# Antibody Fv designs against a Butyrivibrio HTH domain-containing protein

Target, the HTH domain-containing protein from Butyrivibrio (possibly one domain of it): MMIRSTDKAARLLCINEYLNTGKNINLQSLADDFGVSKRTIQRDMDEIKAFYANEIVREGKYRNVYFDKRTNSYRLD

Starting Fv, with heavy (H:) and light (L:) chains each numbered sequentially: VH: EVKLLESGGGLVQPGGSLKLSCAASGFLFNLFTMNWVRQAPGKGLEWIGEINSDGTLINYTPSLKDKFIISRDNAKNTLYLQMIKVRSEDTALYYCVRQDFYNYGFESWGQGTLVTVSA VL: QAVVTQESALTTSPGETVTLTCRSSTGAIGDSDYPNWVQEKPDHLFTGLIGGTSNRAPGVPARFSGSLIGDKAALTITGAQTEDEAIYFCALLLEDYDVFGGGTKLTVL

Predicted starting complex, target first:
């Protein structure tokens, strides 16, 4: 399935869903899936990291997006 | 208050190398893409490159990619620029720049560190 | 590589509206290029004004606005002030790298 590159909102929601379901994701595979550059995906990931950092303050939850070198993938703890 | 402080500039001979540092404070450094930008005397701005928040992606201006190495140490809140085989045209003020992740603005700049390449 | 072109110099007066423009050699500038505006004041004092076409950075006066006009990005200063005398750079965030324009020197007399 190909998602249009101009649909940032849908892209962010998909990436967040992948993180919440424990799917193995990395910059290259996401870039290929969404038809955007790795640079675009990394900016999306930075934005999602900031979302969860703000969630900790507002909701009292302790969840972080991090890069796991062992699996070469981003994960949500 | 966001603070960015570049250091490590100075006089270097052509063919030499130099490593610049940028100490960051007043924000969560590990959430931000960081940039290096330079300004040669009497010239405009030249984007050198960027490194994403966790260091997994580094991009350079194509003509400069073999001249510089960007790295970061998030535990030390420090951004680095390694200069390789410098030439006279590398004489410039070198700036550390924080980029906003919502609107991608080049919002916060350091004061710059001067690199002078002369024989 | 892309070339970003700006007016080299503009002159305005206090209270007037002035518009600075930014053009790309690769074609029309759109929101996906995330046009940026940066102000340089004397002694190399740089401040980001606008990111992503029109989004003012915190603390930037409301007289500064960003937009797209035709194929160009634009910075408009509505009611220019003497303290706005500076050099203004635009930048485009392209797919693989960023590019600054040559800068516009704005004089306010």
């Amino acid at each position: 399935m190909m998602i249009r590159s101009t649909d940032k909102a849908a892209r962010l929601l998909c990436i967040n869903e992948y993180l919440n379901t424990g799917k193995n994701i990395n910059l290259q595979s996401l870039a290929d899936d969404f038809g955007v550059s790795k640079r675009t995906i990394q900016r999306d990931m930075d934005e999602i990291k900031a979302f969860y950092a703000n969630e900790i303050v507002r909701e009292g939850k302790y969840r972080n997006v991090y890069f796991d070198k062992r699996t070469n993938s981003y994960r949500l703890d | 208050e966001v603070k960015l402080l570049e250091s490590g500039g100075g006089l270097v001979q052509p063919g030499g190398s130099l490593k610049l540092s940028c100490a960051a404070s007043g924000f969560l450094f590990n959430l931000f893409t960081m940039n290096w930008v330079r300004q040669a005397p009497g010239k405009g701005l030249e984007w050198i490159g960027e490194i994403n928040s966790d260091g997994t992606l580094i991009n350079y201006t194509p003509s400069l990619k073999d001249k510089f190495i960007i790295s970061r140490d998030n535990a030390k809140n420090t951004l680095y620029l390694q200069m390789i085989k410098v030439r006279s045209e590398d004489t410039a003020l070198y700036y550390c720049v924080r980029q906003d992740f919502y609107n991608y603005g080049f919002e916060s700049w350091g004061q710059g560190t001067l690199v002078t390449v002369s024989a | 590589q892309a070339v970003v072109t700006q007016e080299s110099a503009l002159t305005t007066s206090p209270g007037e509206t002035v518009t600075l423009t930014c053009r790309s050699s690769t074609g029309a500038i759109g929101d996906s290029d995330y046009p940026n505006w940066v102000q340089e004041k004397p002694d190399h004092l740089f401040t980001g004004l606008i990111g992503g076409t029109s989004n003012r950075a915190p603390g930037v006066p409301a007289r500064f606005s960003g937009s797209l006009i035709g194929d160009k990005a634009a910075l408009t200063i509505t009611g220019a002030q003497t303290e706005d005398e500076a050099i203004y750079f635009c930048a485009l965030l392209l797919e693989d790298y960023d590019v600054f324009g040559g800068g516009t020197k704005l004089t306010v007399l």

All structures and binding effects described here were predicted by computation, and none was measured in a laboratory.

## Around target Arg39 and Arg43

H:L31M + H:E50I + L:E95R + L:D98P was a far poorer predicted binder than the starting design, which remained the parent. The mutant could not be placed reliably on the target. In the parent, H:Glu50 and L:Asp98 formed salt bridges with target Arg39, L:Glu95 lay against target Ser37, and H:Leu31 made only glancing contact. Removing these acids and adding an arginine may have made the binder too positive for this patch.

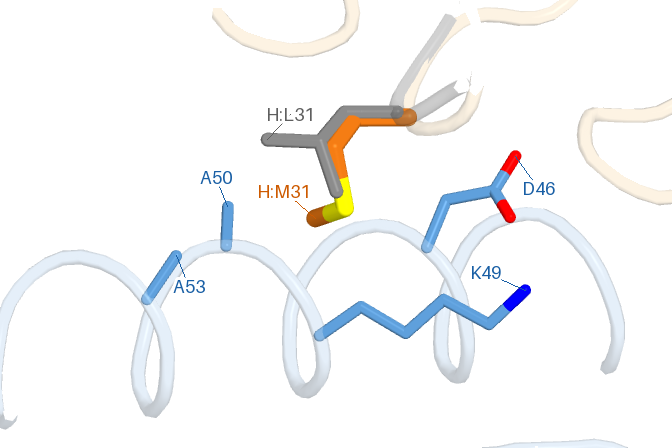
H:L31M, with the mutant laid onto the parent's pose, showing the old side chain in gray, the new in orange, and target Asp46, Lys49, Ala50 and Ala53 in blue. In every panel, a dashed line is a polar contact in that particular model; only those that persist from model to model count as bonds in the text.

H:F101P + L:L93G + L:L94Y gave a better predicted binder and became the parent. In CDR-H3, H:Pro101 kept the phenylalanine's contact with target Ala50 and also met Asp46. In CDR-L3, L:Gly93 gave up packing against target Arg43, while L:Tyr94 retained the backbone hydrogen bond to target Arg39. H:Tyr102 also gained contact with target Ala50, and H:Tyr104 a hydrogen bond to target Glu47. The rigid proline may have seated its loop more snugly, although no swap was tested alone.

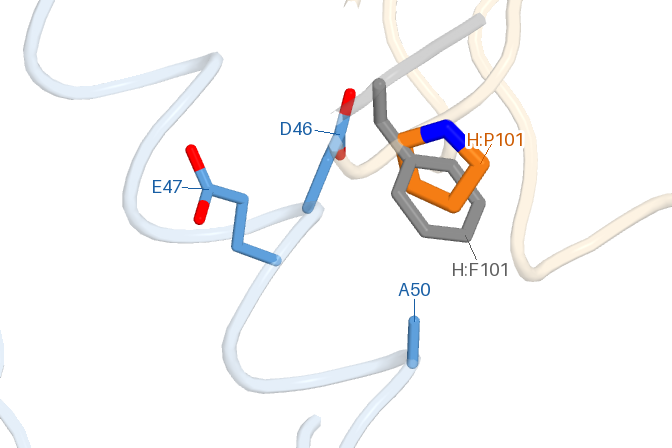
H:F101P beside target Asp46, Glu47 and Ala50.

H:E50S + H:Y104H was a far better predicted binder, and both swaps were carried forward. The smaller H:His104 still packed against target Arg43 and Glu47 and hydrogen-bonded to the latter, but lacked the tyrosine's bond to target Lys8. In CDR-H2, H:Ser50 gave up the salt bridge to target Arg39. Meanwhile, H:Asn59 settled against target Arg39 and L:Tyr34 against target Arg43. Smaller side chains perhaps let these arginines fit more closely, outweighing the lost bonds.

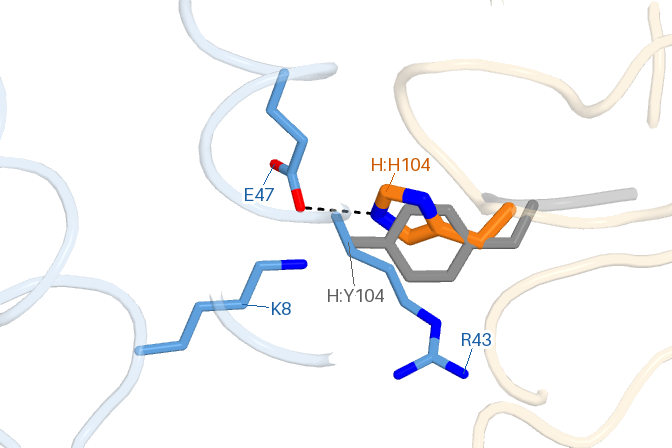
H:Y104H beside target Lys8, Arg43 and Glu47.

## The heavy-chain loops along the target helix

H:D54E + H:P101Y + H:H104Y made a far poorer predicted binder. In CDR-H2, H:Glu54 kept the aspartate's contacts with target Lys49, Phe67 and Tyr74, but the longer side chain brought its charge close to target Asp46. H:Tyr101 bonded to target Asn54, while H:Tyr102 lost its hydrogen bonds to that residue and to the target Ala50 backbone. H:Tyr104 regained the bond to target Lys8. Charge repulsion and a crowded CDR-H3 were both plausible causes.

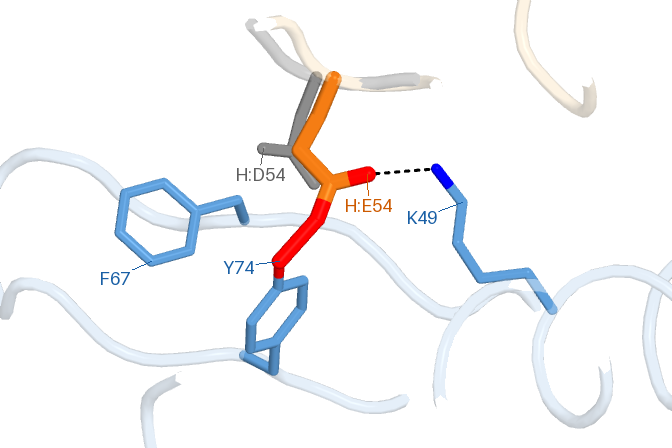
H:D54E with target Lys49, Phe67 and Tyr74.

With H:S50R + H:S53A + H:T56G, all in CDR-H2, the Fv was a much poorer predicted binder. H:Arg50 hydrogen-bonded to target Gln42 but put a positive charge beside target Arg39. H:Ala53 lost the serine's bond to target Lys49, and H:Gly56 the threonine's bond to target Tyr74. The binder shifted, breaking the salt bridge between H:Asp54 and target Lys49. Repulsion between the arginines may have driven the movement.

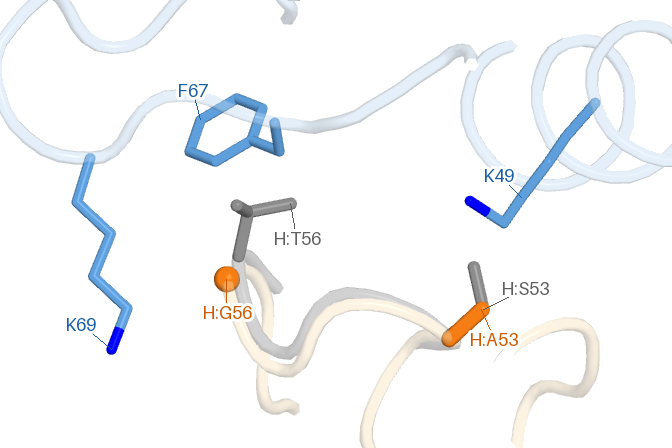
H:T56G and H:S53A near target Lys49, Phe67 and Lys69, with the parent laid onto the new pose.

H:L31V + H:H104R + L:D96Y was a far poorer predicted binder, with no dependable binding arrangement. H:Leu31 and L:Asp96 had only grazed the target, whereas H:His104 had rested against target Arg43 and Glu47. A long, positive side chain there might have been repelled by the target arginine, though the other swaps could not be excluded.

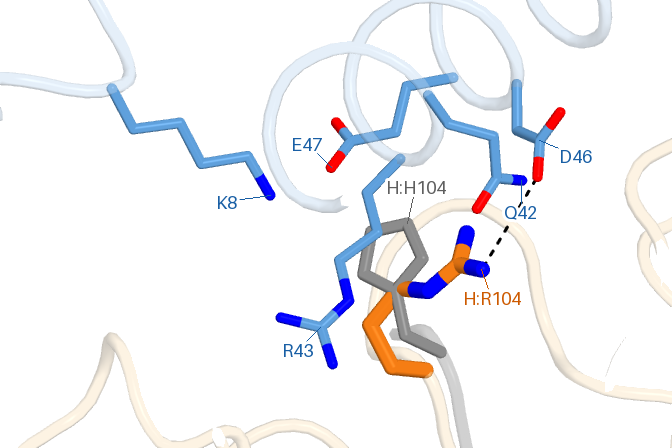
H:H104R with target Lys8, Gln42, Arg43, Asp46 and Glu47.

H:L57Q + H:Y102S + L:Y34K + L:E95D yielded a far poorer predicted binder whose position on the target was uncertain. In the parent, H:Leu57 of CDR-H2 nestled among target Leu27, Lys38, Arg39 and Gln42. H:Tyr102 engaged target Ala50 and Asn54, L:Tyr34 of CDR-L1 leaned on target Arg43, and L:Glu95 touched target Ser37. Replacing the leucine and the aromatic rings with polar side chains probably removed useful packing.

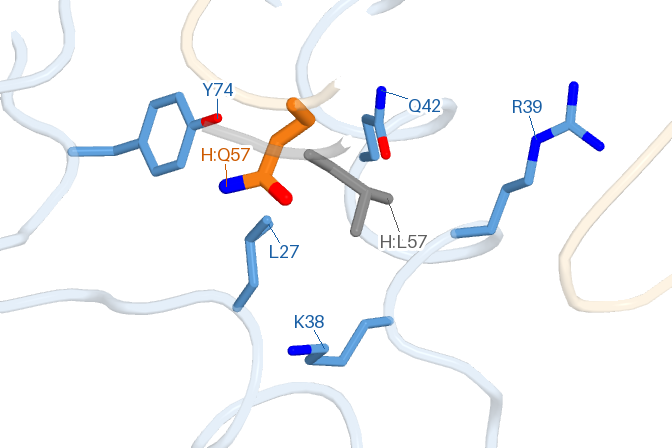
H:L57Q among target Leu27, Lys38, Arg39, Gln42 and Tyr74.

H:N30S + H:L57D + L:G93F + L:Y94G was a poorer predicted binder. H:Asp57 formed a salt bridge with target Lys38 but lost the leucine's packing against that residue and target Arg39. L:Phe93 reached target Arg43, L:Gly94 kept the backbone bond to target Arg39, and heavy position 30 had no stable contact either way. The new charge pair may not have repaid the lost packing.

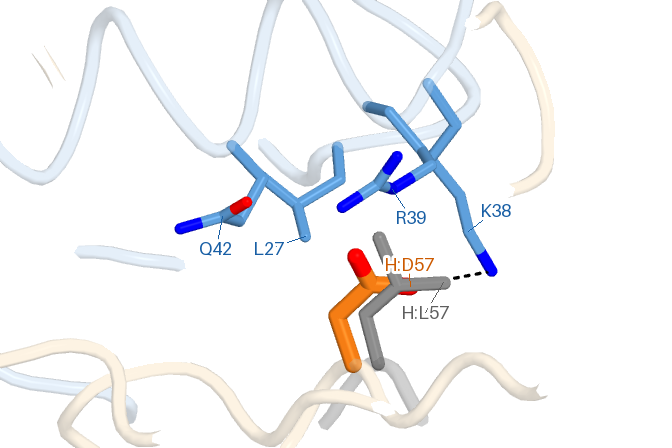
H:L57D among target Leu27, Lys38, Arg39 and Gln42.

The mutant H:S50G + H:L57F + L:Y94K was a much poorer predicted binder. H:Phe57 no longer met target Leu27, H:Gly50 lost the serine's faint contact with target Arg39, and L:Lys94 preserved the backbone bond to that arginine. Despite some gains elsewhere, H:Thr33 lost its bond to target Gln42, and H:Asp54 let go of target Phe67 and Tyr74. The bulky ring or the flexible glycine may have unsettled CDR-H2.

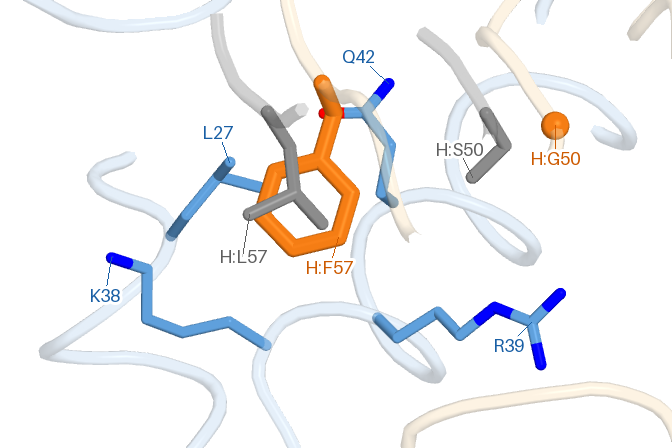
H:L57F and H:S50G with target Leu27, Lys38, Arg39 and Gln42.

H:T33R + H:L57E + H:H104D produced a far poorer predicted binder. In CDR-H1, H:Thr33 had hydrogen-bonded to target Gln42 and Asp46. Its replacement formed a salt bridge with target Asp46 but approached the like charge of target Arg39. H:Asp104 paired with target Arg43 and left Glu47, while H:Glu57 moved toward target Phe67 and Tyr74. The binder shifted, and H:Ser53 and H:Asp54 lost their bonds to target Lys49. The new salt bridges apparently could not compensate for the altered fit.

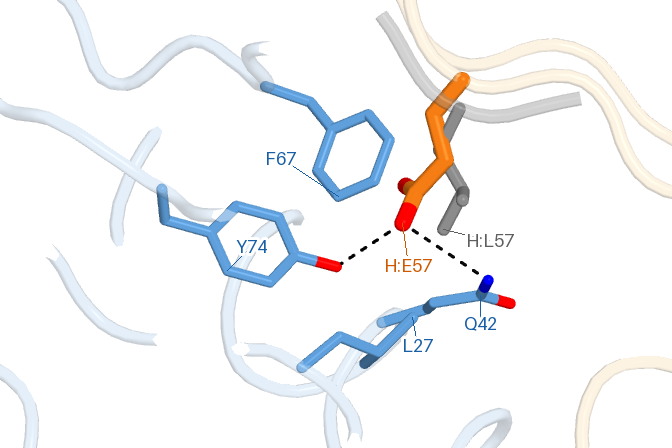
H:L57E near target Leu27, Gln42, Phe67 and Tyr74, with the parent laid onto the new pose.

## CDR-L3 and the surrounding loops

L:Y97R + L:D98V was a far poorer predicted binder and could not be modelled in a trustworthy position. The parent held target Arg39 through the backbone of L:Tyr97 and a salt bridge from L:Asp98. Removing the acid and placing a positive charge next door probably made this site inhospitable to the target arginine.

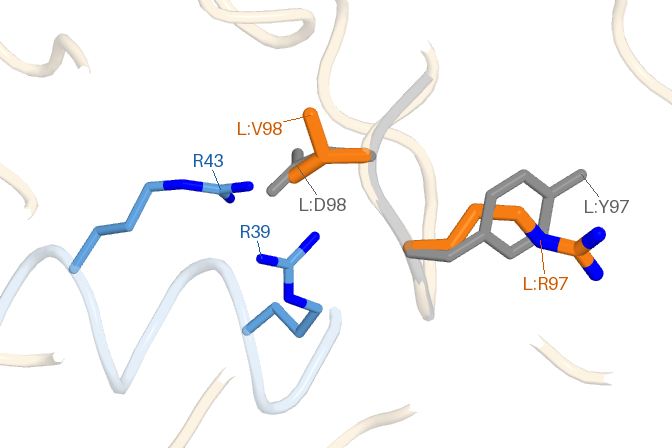
L:D98V and L:Y97R near target Arg39 and Arg43, with the mutant laid onto the parent's pose.

H:D54S + L:Y97E gave a much poorer predicted binder. H:Ser54 still touched target Phe67 but, being short and neutral, lacked the aspartate's salt bridge to target Lys49 and hydrogen bond to target Tyr74. L:Glu97 lost the backbone bond to target Arg39 and formed no salt bridge in return, despite its complementary charge. Either swap could have accounted for the decline.

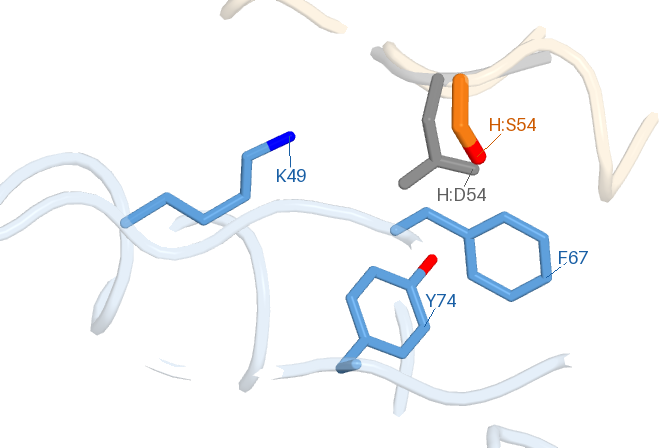
H:D54S with target Lys49, Phe67 and Tyr74.

H:L57M + H:P101S + H:Y102F + L:G93E was a far poorer predicted binder. H:Met57 lost contact with target Leu27, H:Ser101 gave up the proline's packing, and H:Phe102 lacked the tyrosine's bonds to target Ala50 and Asn54. H:Asp54 also parted from target Phe67 and Tyr74. Gains that included a salt bridge from L:Glu93 to target Arg43 seemed insufficient to offset these heavy-chain losses.

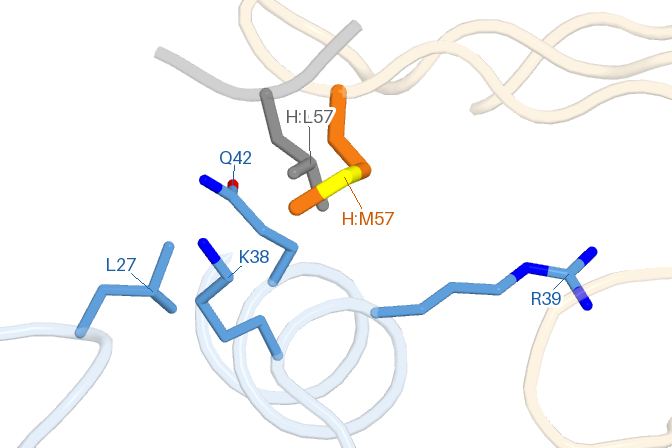
H:L57M among target Leu27, Lys38, Arg39 and Gln42.

H:Y102F + L:Y34M made a poorer predicted binder. H:Phe102 lay against target Glu47 and Ala50, but the hydrogen bonds to the target's Ala50 backbone and Asn54 were gone. L:Met34 packed against target Arg43 as the tyrosine had. The contacts pointed to the missing hydroxyl at heavy position 102, although the swaps were not separated.

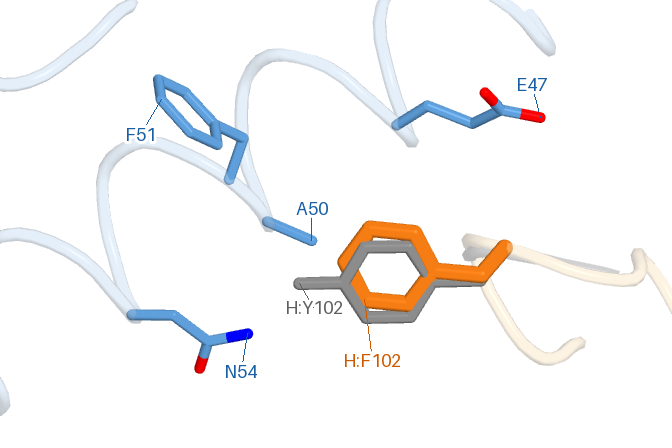
H:Y102F beside target Glu47, Ala50, Phe51 and Asn54.

## Near target Phe67, Tyr74 and Ser37

H:T56V + H:H104S + L:E95F was a far poorer predicted binder. H:Val56 kept the threonine's contact with target Phe67 but had no hydroxyl to bond with target Tyr74. H:Ser104 still touched target Arg43 but no longer reached Glu47. L:Phe95 exchanged packing against target Ser37 for a backbone hydrogen bond. Target Arg39 lost contacts with H:Leu57, H:Asn59 and L:Tyr94, suggesting that the disturbance spread beyond the swapped sites.

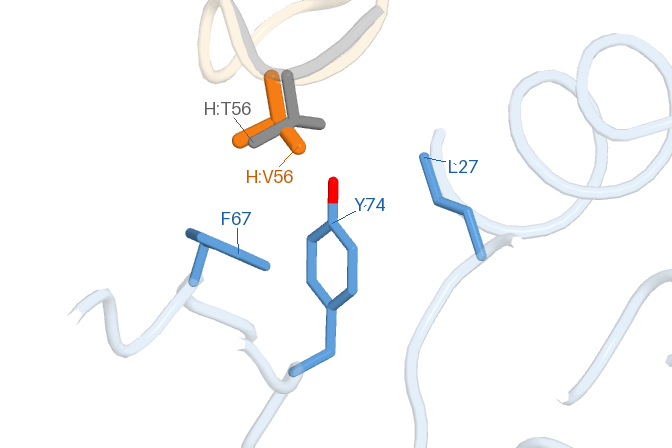
H:T56V with target Leu27, Phe67 and Tyr74.

H:S53A + H:T56N + L:S32E + L:E95D was a better predicted binder and became the parent. H:Ala53 rested against target Lys49 instead of hydrogen-bonding to it, and H:Asn56 only brushed target Leu27, Phe67 and Tyr74. L:Asp95 stayed against target Ser37, and light position 32 had no lasting contact before or after. These contacts did not explain the gain.

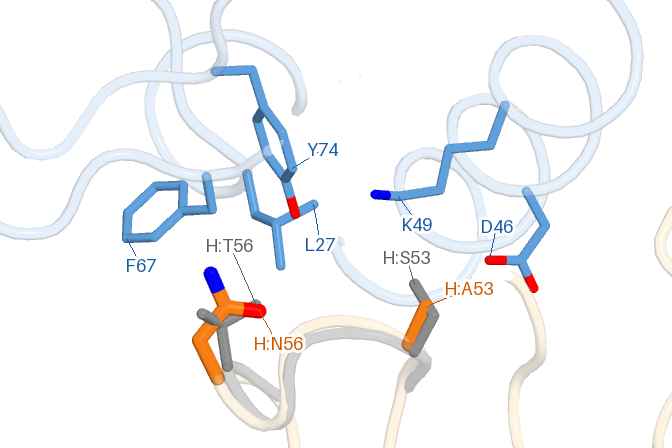
H:T56N and H:S53A with target Leu27, Asp46, Lys49, Phe67 and Tyr74.

Against this new parent, H:T33S + H:N56T + L:D98L was a far poorer predicted binder. H:Ser33 kept the hydrogen bonds to target Gln42 and Asp46 but lost packing against the former. H:Thr56 recovered its contacts with target Phe67 and Tyr74. L:Leu98 made no stable contact where the aspartate had paired with target Arg39, and losing that salt bridge seemed the likeliest cause.

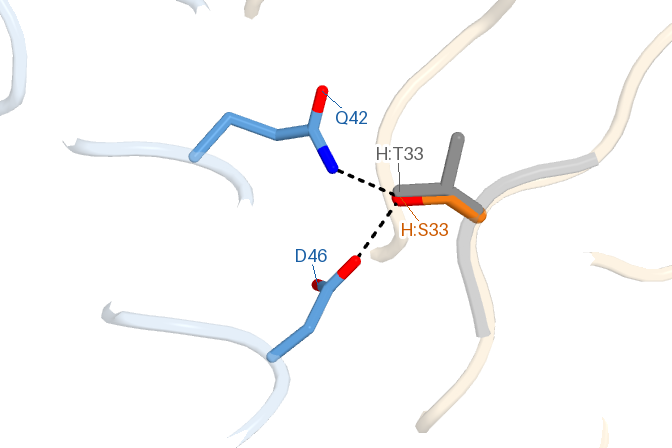
H:T33S beside target Gln42 and Asp46.

## The whole interface

The best design carried H:E50S + H:S53A + H:T56N + H:F101P + H:Y104H + L:S32E + L:L93G + L:L94Y + L:E95D. It was a far better predicted binder than the start, with a confidently modelled interface.

Final sequence: VH: EVKLLESGGGLVQPGGSLKLSCAASGFLFNLFTMNWVRQAPGKGLEWIGSINADGNLINYTPSLKDKFIISRDNAKNTLYLQMIKVRSEDTALYYCVRQDPYNHGFESWGQGTLVTVSA VL: QAVVTQESALTTSPGETVTLTCRSSTGAIGDEDYPNWVQEKPDHLFTGLIGGTSNRAPGVPARFSGSLIGDKAALTITGAQTEDEAIYFCALGYDDYDVFGGGTKLTVL

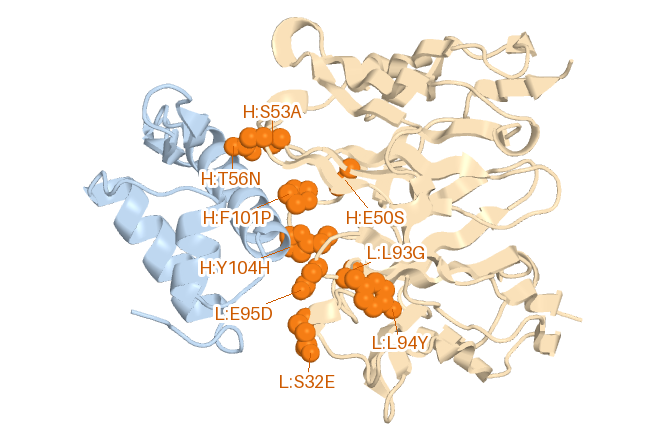
The final complex, with the target in pale blue, the binder in pale orange and side chains that differ from the start as orange spheres.

Because every mutant combined swaps, the preferences at single positions remained inferences. Around target Arg39, the predictions favored an acid at L:Asp98, supported by the backbones of L:Tyr94 and L:Tyr97 and by packing from H:Asn59. Every mutant lacking that aspartate was a far poorer predicted binder, whereas the acid at heavy position 50 could give way to a small serine.

Along the target helix, they favored a small hydroxyl-bearing side chain, H:Thr33, at target Gln42 and Asp46, with H:Asn52 alongside. A short acid, H:Asp54, suited target Lys49 and Tyr74, and the branched, nonpolar H:Leu57 suited the space beside target Leu27. In CDR-H3, they favored compact H:Pro101 and hydrogen-bonding H:Tyr102 at target Ala50. The modest polar ring of H:His104 fitted against target Glu47 and Arg43, with L:Tyr34 also covering that arginine.

The predictions disfavored new positive charges near target Arg39 and Arg43, a longer acid near target Asp46, and trading close packing for extra salt bridges. Overall, they favored compact side chains that fitted the helix while preserving the charge pairs of L:Asp98 and H:Asp54.